The target is an ABM domain-containing protein from Alphaproteobacteria.

Target sequence: MYARIAEFQSTSKVNCDMIIAFFQNVMIPRNIKNGQLSCEVYRVSETTGFVISSFKNKADATKVMKIMADELNEVKGNTKIKLIEGERIFRIDQ

Starting nanobody, numbered sequentially along the chain: DVQLVESGGGLVQPGGSLRLSCAASESISSINFLAWYRQGPGEQRELVAVILRDGITKYADSVKGRFTISRDNAKNMVYLLMSNLRPEDTAVYYCNRLNREPWGQGTQVTVSS

The predicted pose of the binder on its target:
């Protein structure tokens, strides 16, 4: 299992609303069809949030990044994005 | 690069309506984000409306219910229909692809009695 966390900070509420709508309706459905296992979007404030994406392995995460690279660059026009990612070392469920 | 040229600005009374137009130099059908920004005197440029390729629209709170963004992919046009205009809507309006250089000249909207 491999995960990517994307923190996003938009310049305005309307831009943040639009970025989230773009994630939900365009990027995430396509990414799931291309090997992403799950995606969760969290809103922290009117202008900030983060995305948790899961993949079977790093290769799948890299494939999805390549597919979305141009769209991510479009988003960065009005939104700061920070990415971190890594291998799951353990999981504990209730 | 796609060039975007704004037009349709002018002088209008409070409560009036105006439609801004944005002509694109190339096909807009594959462009994900098309937006209107405005810049008032001494202010920073702000996003007021955006339309996604799939037709989803979002608006700044200050213009919700009064402004409508639309796109006509066949004509390579983006529109901003402004209704119930207020003096606070006075600004230069710009059409853009989500804060991307280059910016057009913009079109002036002045709302005064």
């Amino acid at each position: 299992m491999y995960a990517r966390i994307a923190e996003f900070q938009s310049t305005s509420k309307v831009n943040c609303d639009m970025i989230i709508a773009f994630f939900q309706n365009v990027m995430i459905p396509r990414n799931i069809k291309n090997g992403q296992l799950s995606c969760e979007v969290y809103r922290v404030s009117e202008t900030t949030g983060f995305v948790i994406s899961s993949f079977k392995n790093k290769a799948d995460a890299t494939k999805v990044m390549k597919i979305m690279a141009d769209e991510l660059n479009e988003v960065k026009g009005n939104t700061k994005i920070k990415l971190i990612e890594g291998e799951r070392i353990f999981r504990i469920d209730q | 690069d796609v060039q975007l040229v704004e037009s349709g600005g002018g002088l209008v009374q409070p409560g009036g309506s105006l439609r801004l137009s944005c002509a694109a130099s190339e096909s807009i059908s594959s462009i994900n984000f098309l937006a209107w920004y405005r810049q008032g005197p001494g202010e920073q440029r702000e996003l007021v409306a955006v339309i996604l390729r799939d037709g989803i629209t979002k608006y700044a709170d200050s213009v919700k219910g009064r402004f409508t963004i639309s796109r006509d992919n066949a004509k390579n046009m983006v529109y901003l229909l402004m209704s119930n205009l207020r003096p606070e809507d006075t600004a230069v309006y710009y059409c853009n692809r989500l804060n991307r250089e280059p910016w057009g000249q913009g079109t002036q909207v002045t709302v005064s009695s």

All structures and binding outcomes here come from computational prediction and are not measurements.

## Trial 1

Problem: Binder L52, in CDR2, packs against target M18, A21 and F22. What does L52F do?

Solution: It is predicted to weaken binding. F52 keeps target M18 and F22 and reaches V26 but leaves A21, while binder N32 loses target F22. The rigid ring probably fits this hydrophobic patch less well than leucine.

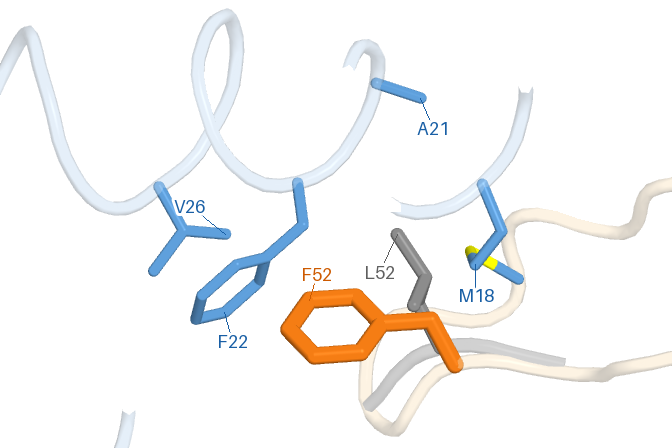
L52F beside target M18, A21, F22 and V26, with the old side chain gray, the new one orange and target residues blue. Here and below, any dashes link polar atoms that lie close in one sampled model; the text follows the consensus of the predictions, so the two can differ.

## Trial 2

Problem: Binder F33, in CDR1, lies against target M18, F22, E74 and V75. How does F33I fare?

Solution: The result is a predicted loss. I33 retains only target M18 and F22, and binder N32 stops packing against target E74. Isoleucine is hydrophobic but seems too small to span both helical stretches of the target.

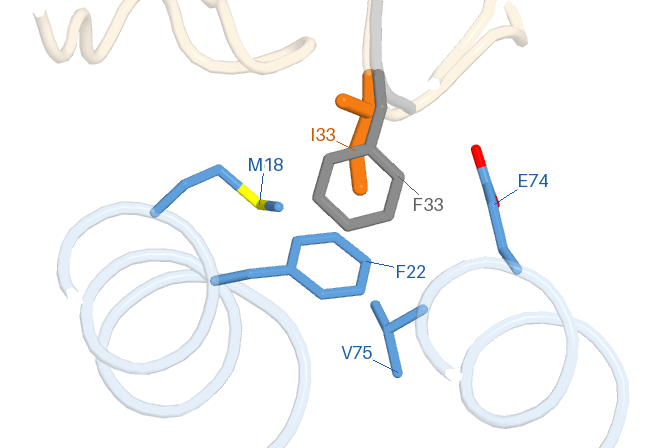
F33I with target M18, F22, E74 and V75.

## Trial 3

Problem: Binder I56, in CDR2, rests on target N25. What follows from I56W?

Solution: The replacement is predicted to be severely damaging, and the binder has no reliable placement. The bulky indole may not fit beside the helix carrying target N25.

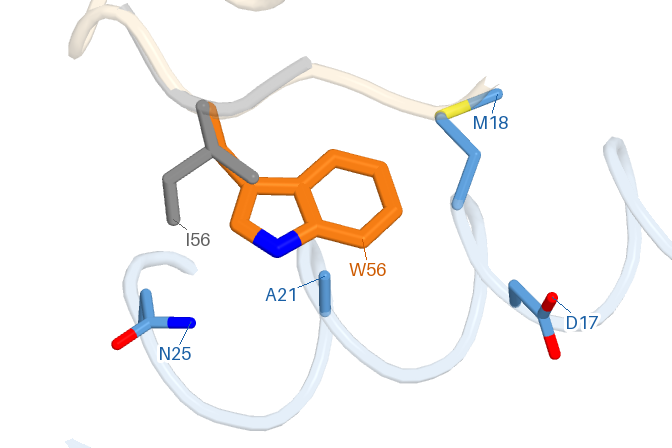
I56W, overlaid on the parent's pose, with target D17, M18, A21 and N25.

## Trial 4

Problem: Binder F33 contacts target M18, F22, E74 and V75. In CDR2, V50 meets target M18 and Y59 grazes target V14. What does F33R/V50T/Y59Q do?

Solution: A large loss is predicted, with no dependable model of the complex. Placing a charge and a hydroxyl against nonpolar target M18 is a plausible cause, though the replacements cannot be judged separately.

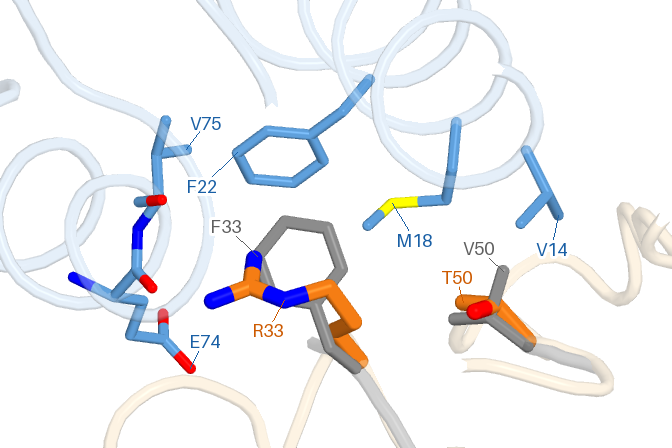
F33R and V50T, overlaid on the parent's pose, with target V14, M18, F22, E74 and V75.

## Trial 5

Problem: Binder K58, in CDR2, lies along target D17 and M18, Y59 brushes target V14, and L98, in CDR3, contacts target M18 and N78. How does K58A/Y59P/L98G compare with the parent sequence?

Solution: It is far inferior by the score, and its binding position is uncertain. Alanine and glycine remove packing surface around target M18, while proline may distort the binder's strand. Any of these could contribute.

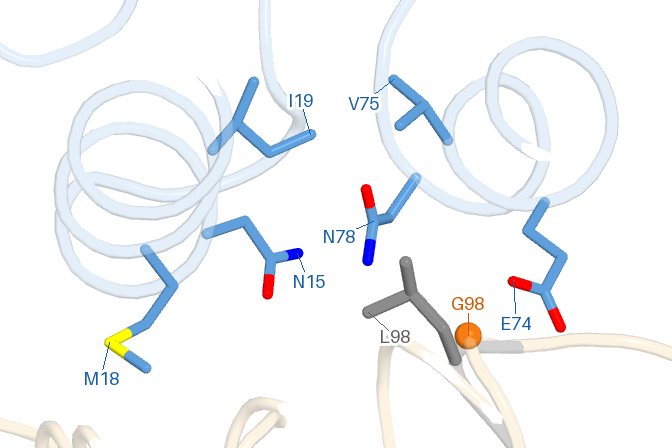
L98G with target N15, M18, I19, E74, V75 and N78.

## Trial 6

Problem: Binder D54, in CDR2, makes only glancing contact with target N25 and V26. What is the effect of D54Y?

Solution: It is predicted to be neutral, so the parent sequence stays. Y54 packs against target V26, but added contact at this apparently peripheral position brings no clear benefit.

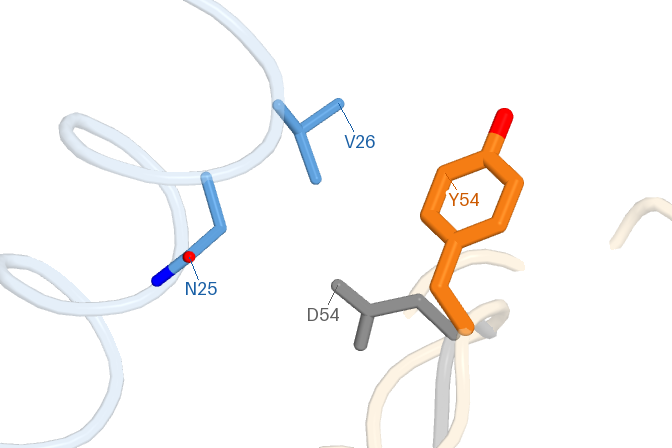
D54Y with target N25 and V26.

## Trial 7

Problem: Binder N32, in CDR1, packs against target F22 and E74 and hydrogen-bonds to the latter. Binder K58 contacts target D17 and M18, and binder L98 meets target M18 and N78. What does N32H/K58H/L98N do?

Solution: The combination is predicted to weaken binding sharply, leaving no trustworthy pose. Losing the long lysine and the leucine around target M18 may matter, but no single replacement can be blamed.

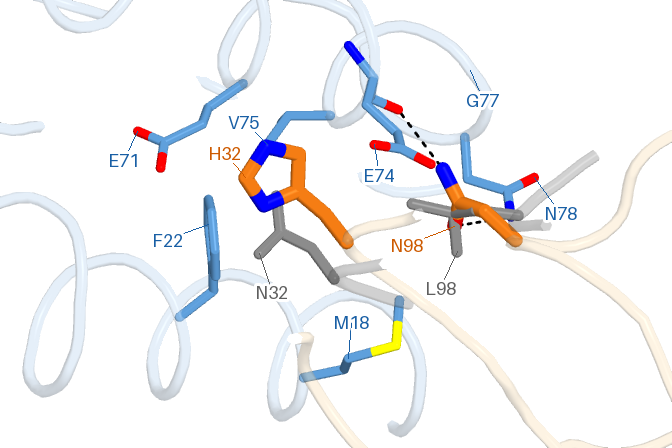
L98N and N32H with target M18, F22, E71, E74, V75, G77 and N78.

## Trial 8

Problem: Binder F33 covers target M18, F22, E74 and V75. In CDR3, L98 contacts target M18 and N78, and N99 hydrogen-bonds to the backbone of target G77. How does F33T/L98I/N99D fare?

Solution: It is predicted to be strongly deleterious, and the binder cannot be placed with confidence. Loss of the ring is a suspect, given F33I, although the CDR3 replacements may also contribute.

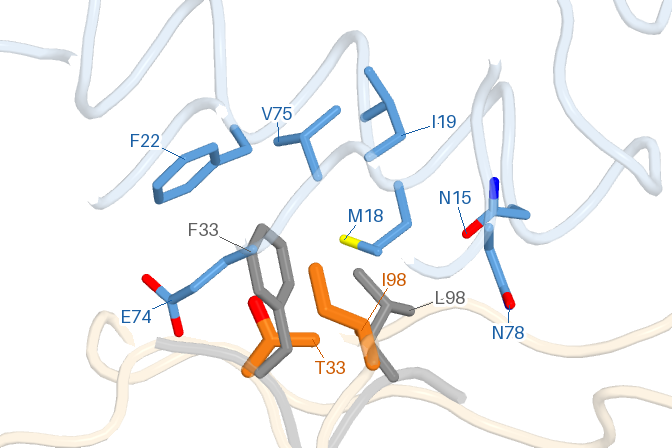
F33T and L98I, overlaid on the parent's pose, with target N15, M18, I19, F22, E74, V75 and N78.

## Trial 9

Problem: Binder F33 sits among target M18, F22, E74 and V75. What happens with F33S alone?

Solution: The predicted loss is large, and no convincing complex forms in the model. Serine gives up both bulk and hydrophobicity, which likely explains why it fares worse than isoleucine.

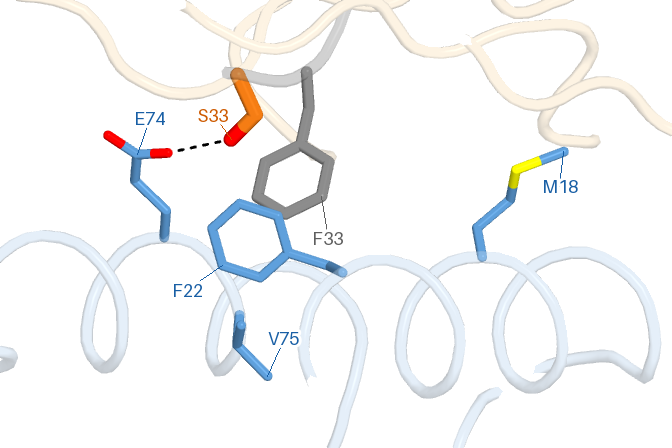
F33S with target M18, F22, E74 and V75.

## Trial 10

Problem: Binder L98 packs against target M18 and N78. What does L98R do?

Solution: It is predicted to weaken binding. R98 only skims target E74, G77 and N78. Hydrogen bonds from binder framework residue Y37 to target N78 and from binder N99 to target G77 disappear. The long, charged side chain apparently cannot settle into leucine's space.

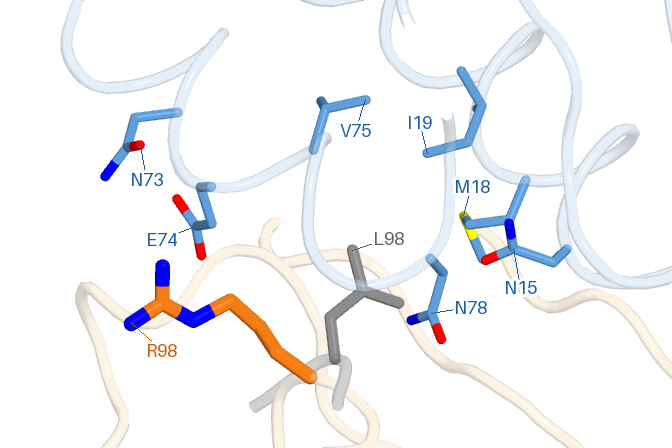
L98R with target N15, M18, I19, N73, E74, V75 and N78.

## Trial 11

Problem: With binder L98 still against target M18 and N78, how does L98P fare?

Solution: Proline is predicted to be damaging, making only faint contact with those residues. Binder Y37 loses its hydrogen bond to target N78, while binder N32 and L52 lose packing on target E74 and M18, respectively. The short, constrained ring probably underfills the site and shifts the interface.

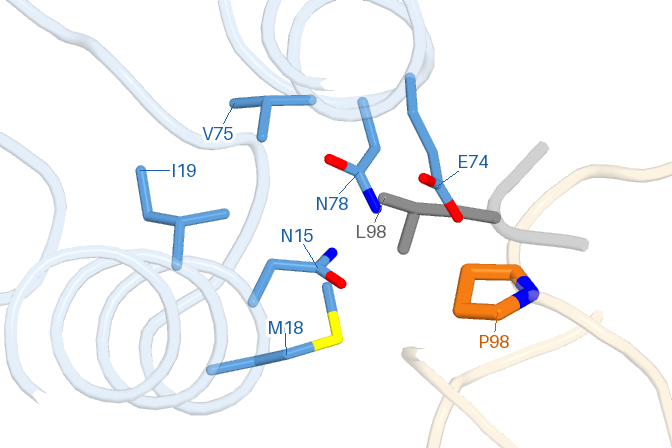
L98P with target N15, M18, I19, E74, V75 and N78.

## Trial 12

Problem: What follows from L98H, at the same binder position between target M18 and N78?

Solution: It is predicted to be tolerated, with no clear gain, and the parent sequence stays. H98 leaves target M18, packs against V75 and N78, and hydrogen-bonds to N78 and the E74 backbone. These interactions plausibly offset the lost hydrophobic contact.

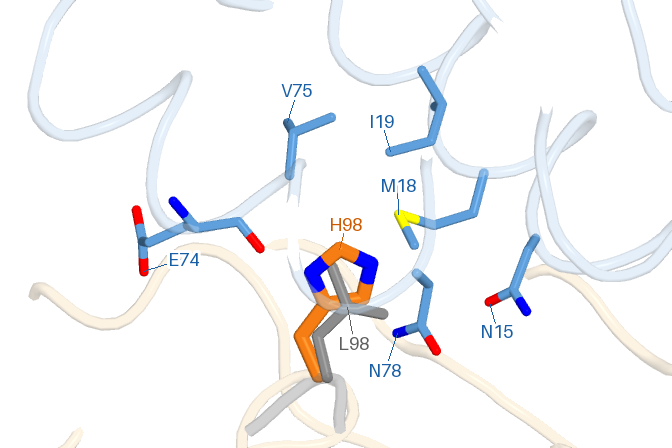
L98H with target N15, M18, I19, E74, V75 and N78.

## Trial 13

Problem: Binder D54 lightly touches target N25 and V26. What does D54N do?

Solution: It is predicted to strengthen binding and enters the parent sequence. N54 touches the same residues just as lightly, so its contacts do not explain the gain. Removing the charge may help but cannot be the whole reason, since uncharged tyrosine makes no clear difference.

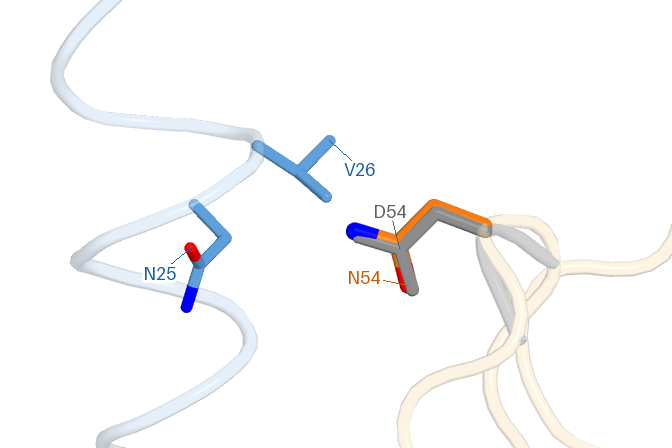
D54N with target N25 and V26.

## Trial 14

Problem: Binder N32 packs against target F22 and E74, hydrogen-bonding to E74. In the current parent, binder L52 contacts target M18 and F22, and binder Y59 grazes target V14. How does N32Y/L52M/Y59I fare?

Solution: This is a predicted gain, and all three replacements join the parent sequence. Y32 packs against target F22, E71 and E74, M52 adds target A21, and I59 still only grazes target V14. Binder R100, in CDR3, gains a salt bridge to target E74.

Meanwhile, binder F33 loses target V75, and the hydrogen bonds of binder Y37 and N99 to target N78 and G77 vanish. Broader packing and the salt bridge may outweigh these losses, but no replacement can take sole credit.

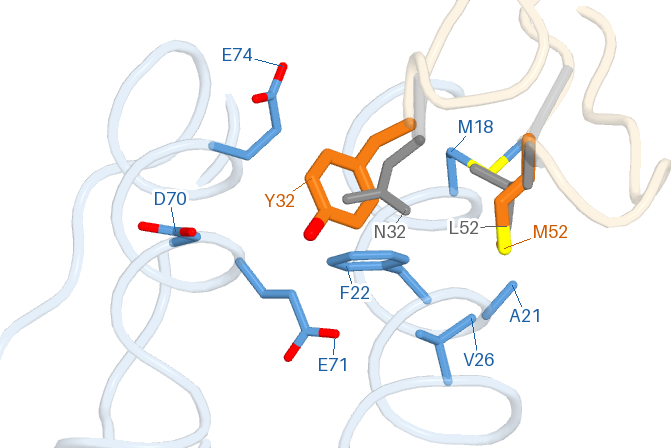
N32Y and L52M with target M18, A21, F22, V26, D70, E71 and E74.

## Trial 15

Problem: Binder Y32 contacts target F22, E71 and E74. In CDR2, I51 brushes target M18 and I56 rests on target N25. What does Y32S/I51F/I56L do?

Solution: It is predicted to be highly deleterious. S32 keeps target F22 and hydrogen-bonds to E74, F51 has no persistent target contact, and L56 stays on target N25. Binder F33 regains target V75, but binder R100 loses its salt bridge. Binder R53 pairs with target E71 while approaching the like-charged target R30.

Reduced packing at position 32 and rearranged charges may contribute, though the individual effects are unresolved.

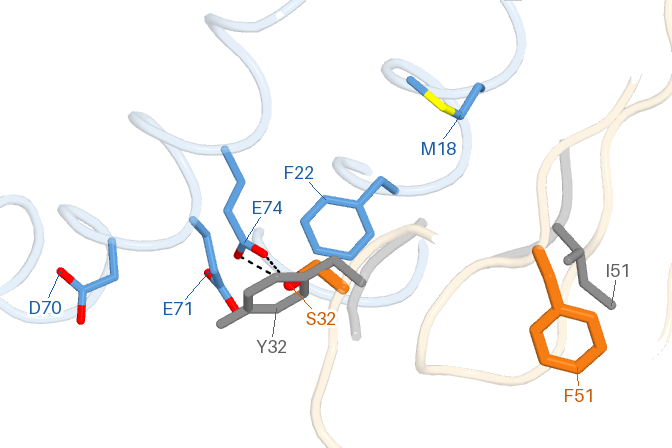
Y32S and I51F with target M18, F22, D70, E71 and E74.

## Trial 16

Problem: Binder Y32 lies against target F22, E71 and E74. What is the effect of Y32I alone?

Solution: It is predicted to be advantageous and is carried forward. I32 keeps target F22 and E74 while giving up E71. A compact hydrophobic side chain may fit better here, though the contacts alone do not account for the gain.

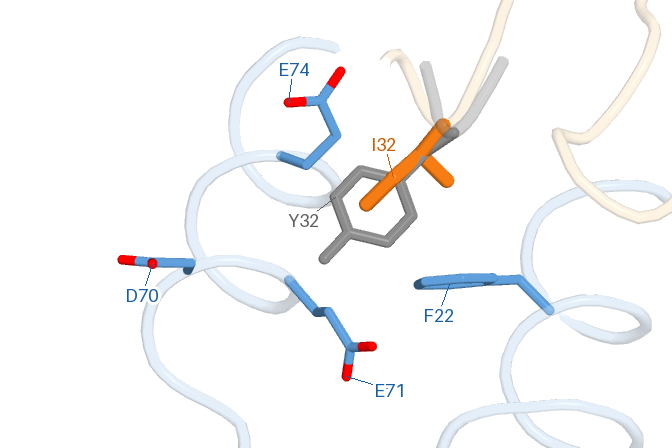
Y32I with target F22, D70, E71 and E74.

## The resulting design

The best design carries N32I/L52M/D54N/Y59I. It is predicted to bind far more strongly than the start, with a confidently modelled interface.

Final sequence: DVQLVESGGGLVQPGGSLRLSCAASESISSIIFLAWYRQGPGEQRELVAVIMRNGITKIADSVKGRFTISRDNAKNMVYLLMSNLRPEDTAVYYCNRLNREPWGQGTQVTVSS

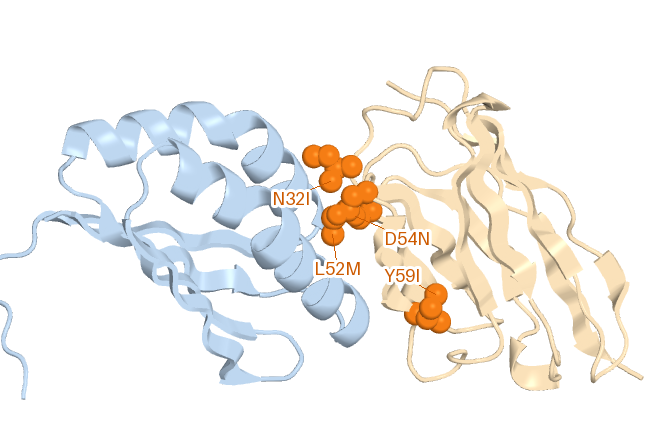
The final complex, with the target pale blue, the binder pale orange and side chains that differ from the start as orange spheres.

## What the target wants

The predictions favor hydrophobic coverage of target M18 and F22. Binder F33 supplies a large ring that also reaches target I19 and E74, flanked by compact I32, small V50 and flexible M52. Binder L98 packs against target N78, and histidine is a comparable alternative in the starting design. At binder position 54, asparagine is preferred to aspartate or tyrosine.

Around this core, binder I56 rests on target N25, K58 lies along target D17 and M18, and framework L47 and A60 meet target V14. Salt bridges join binder D61 to target K13 and binder R100 to target E74, although binder K64 remains near the like-charged K13. Most of these supporting positions are not tested individually.

The predictions argue against shrinking binder F33, placing phenylalanine at 52 or tryptophan at 56, and using arginine or proline at 98. Overall, they favor side chains sized to fit the hydrophobic patch over extra bulk or additional hydrogen bonds.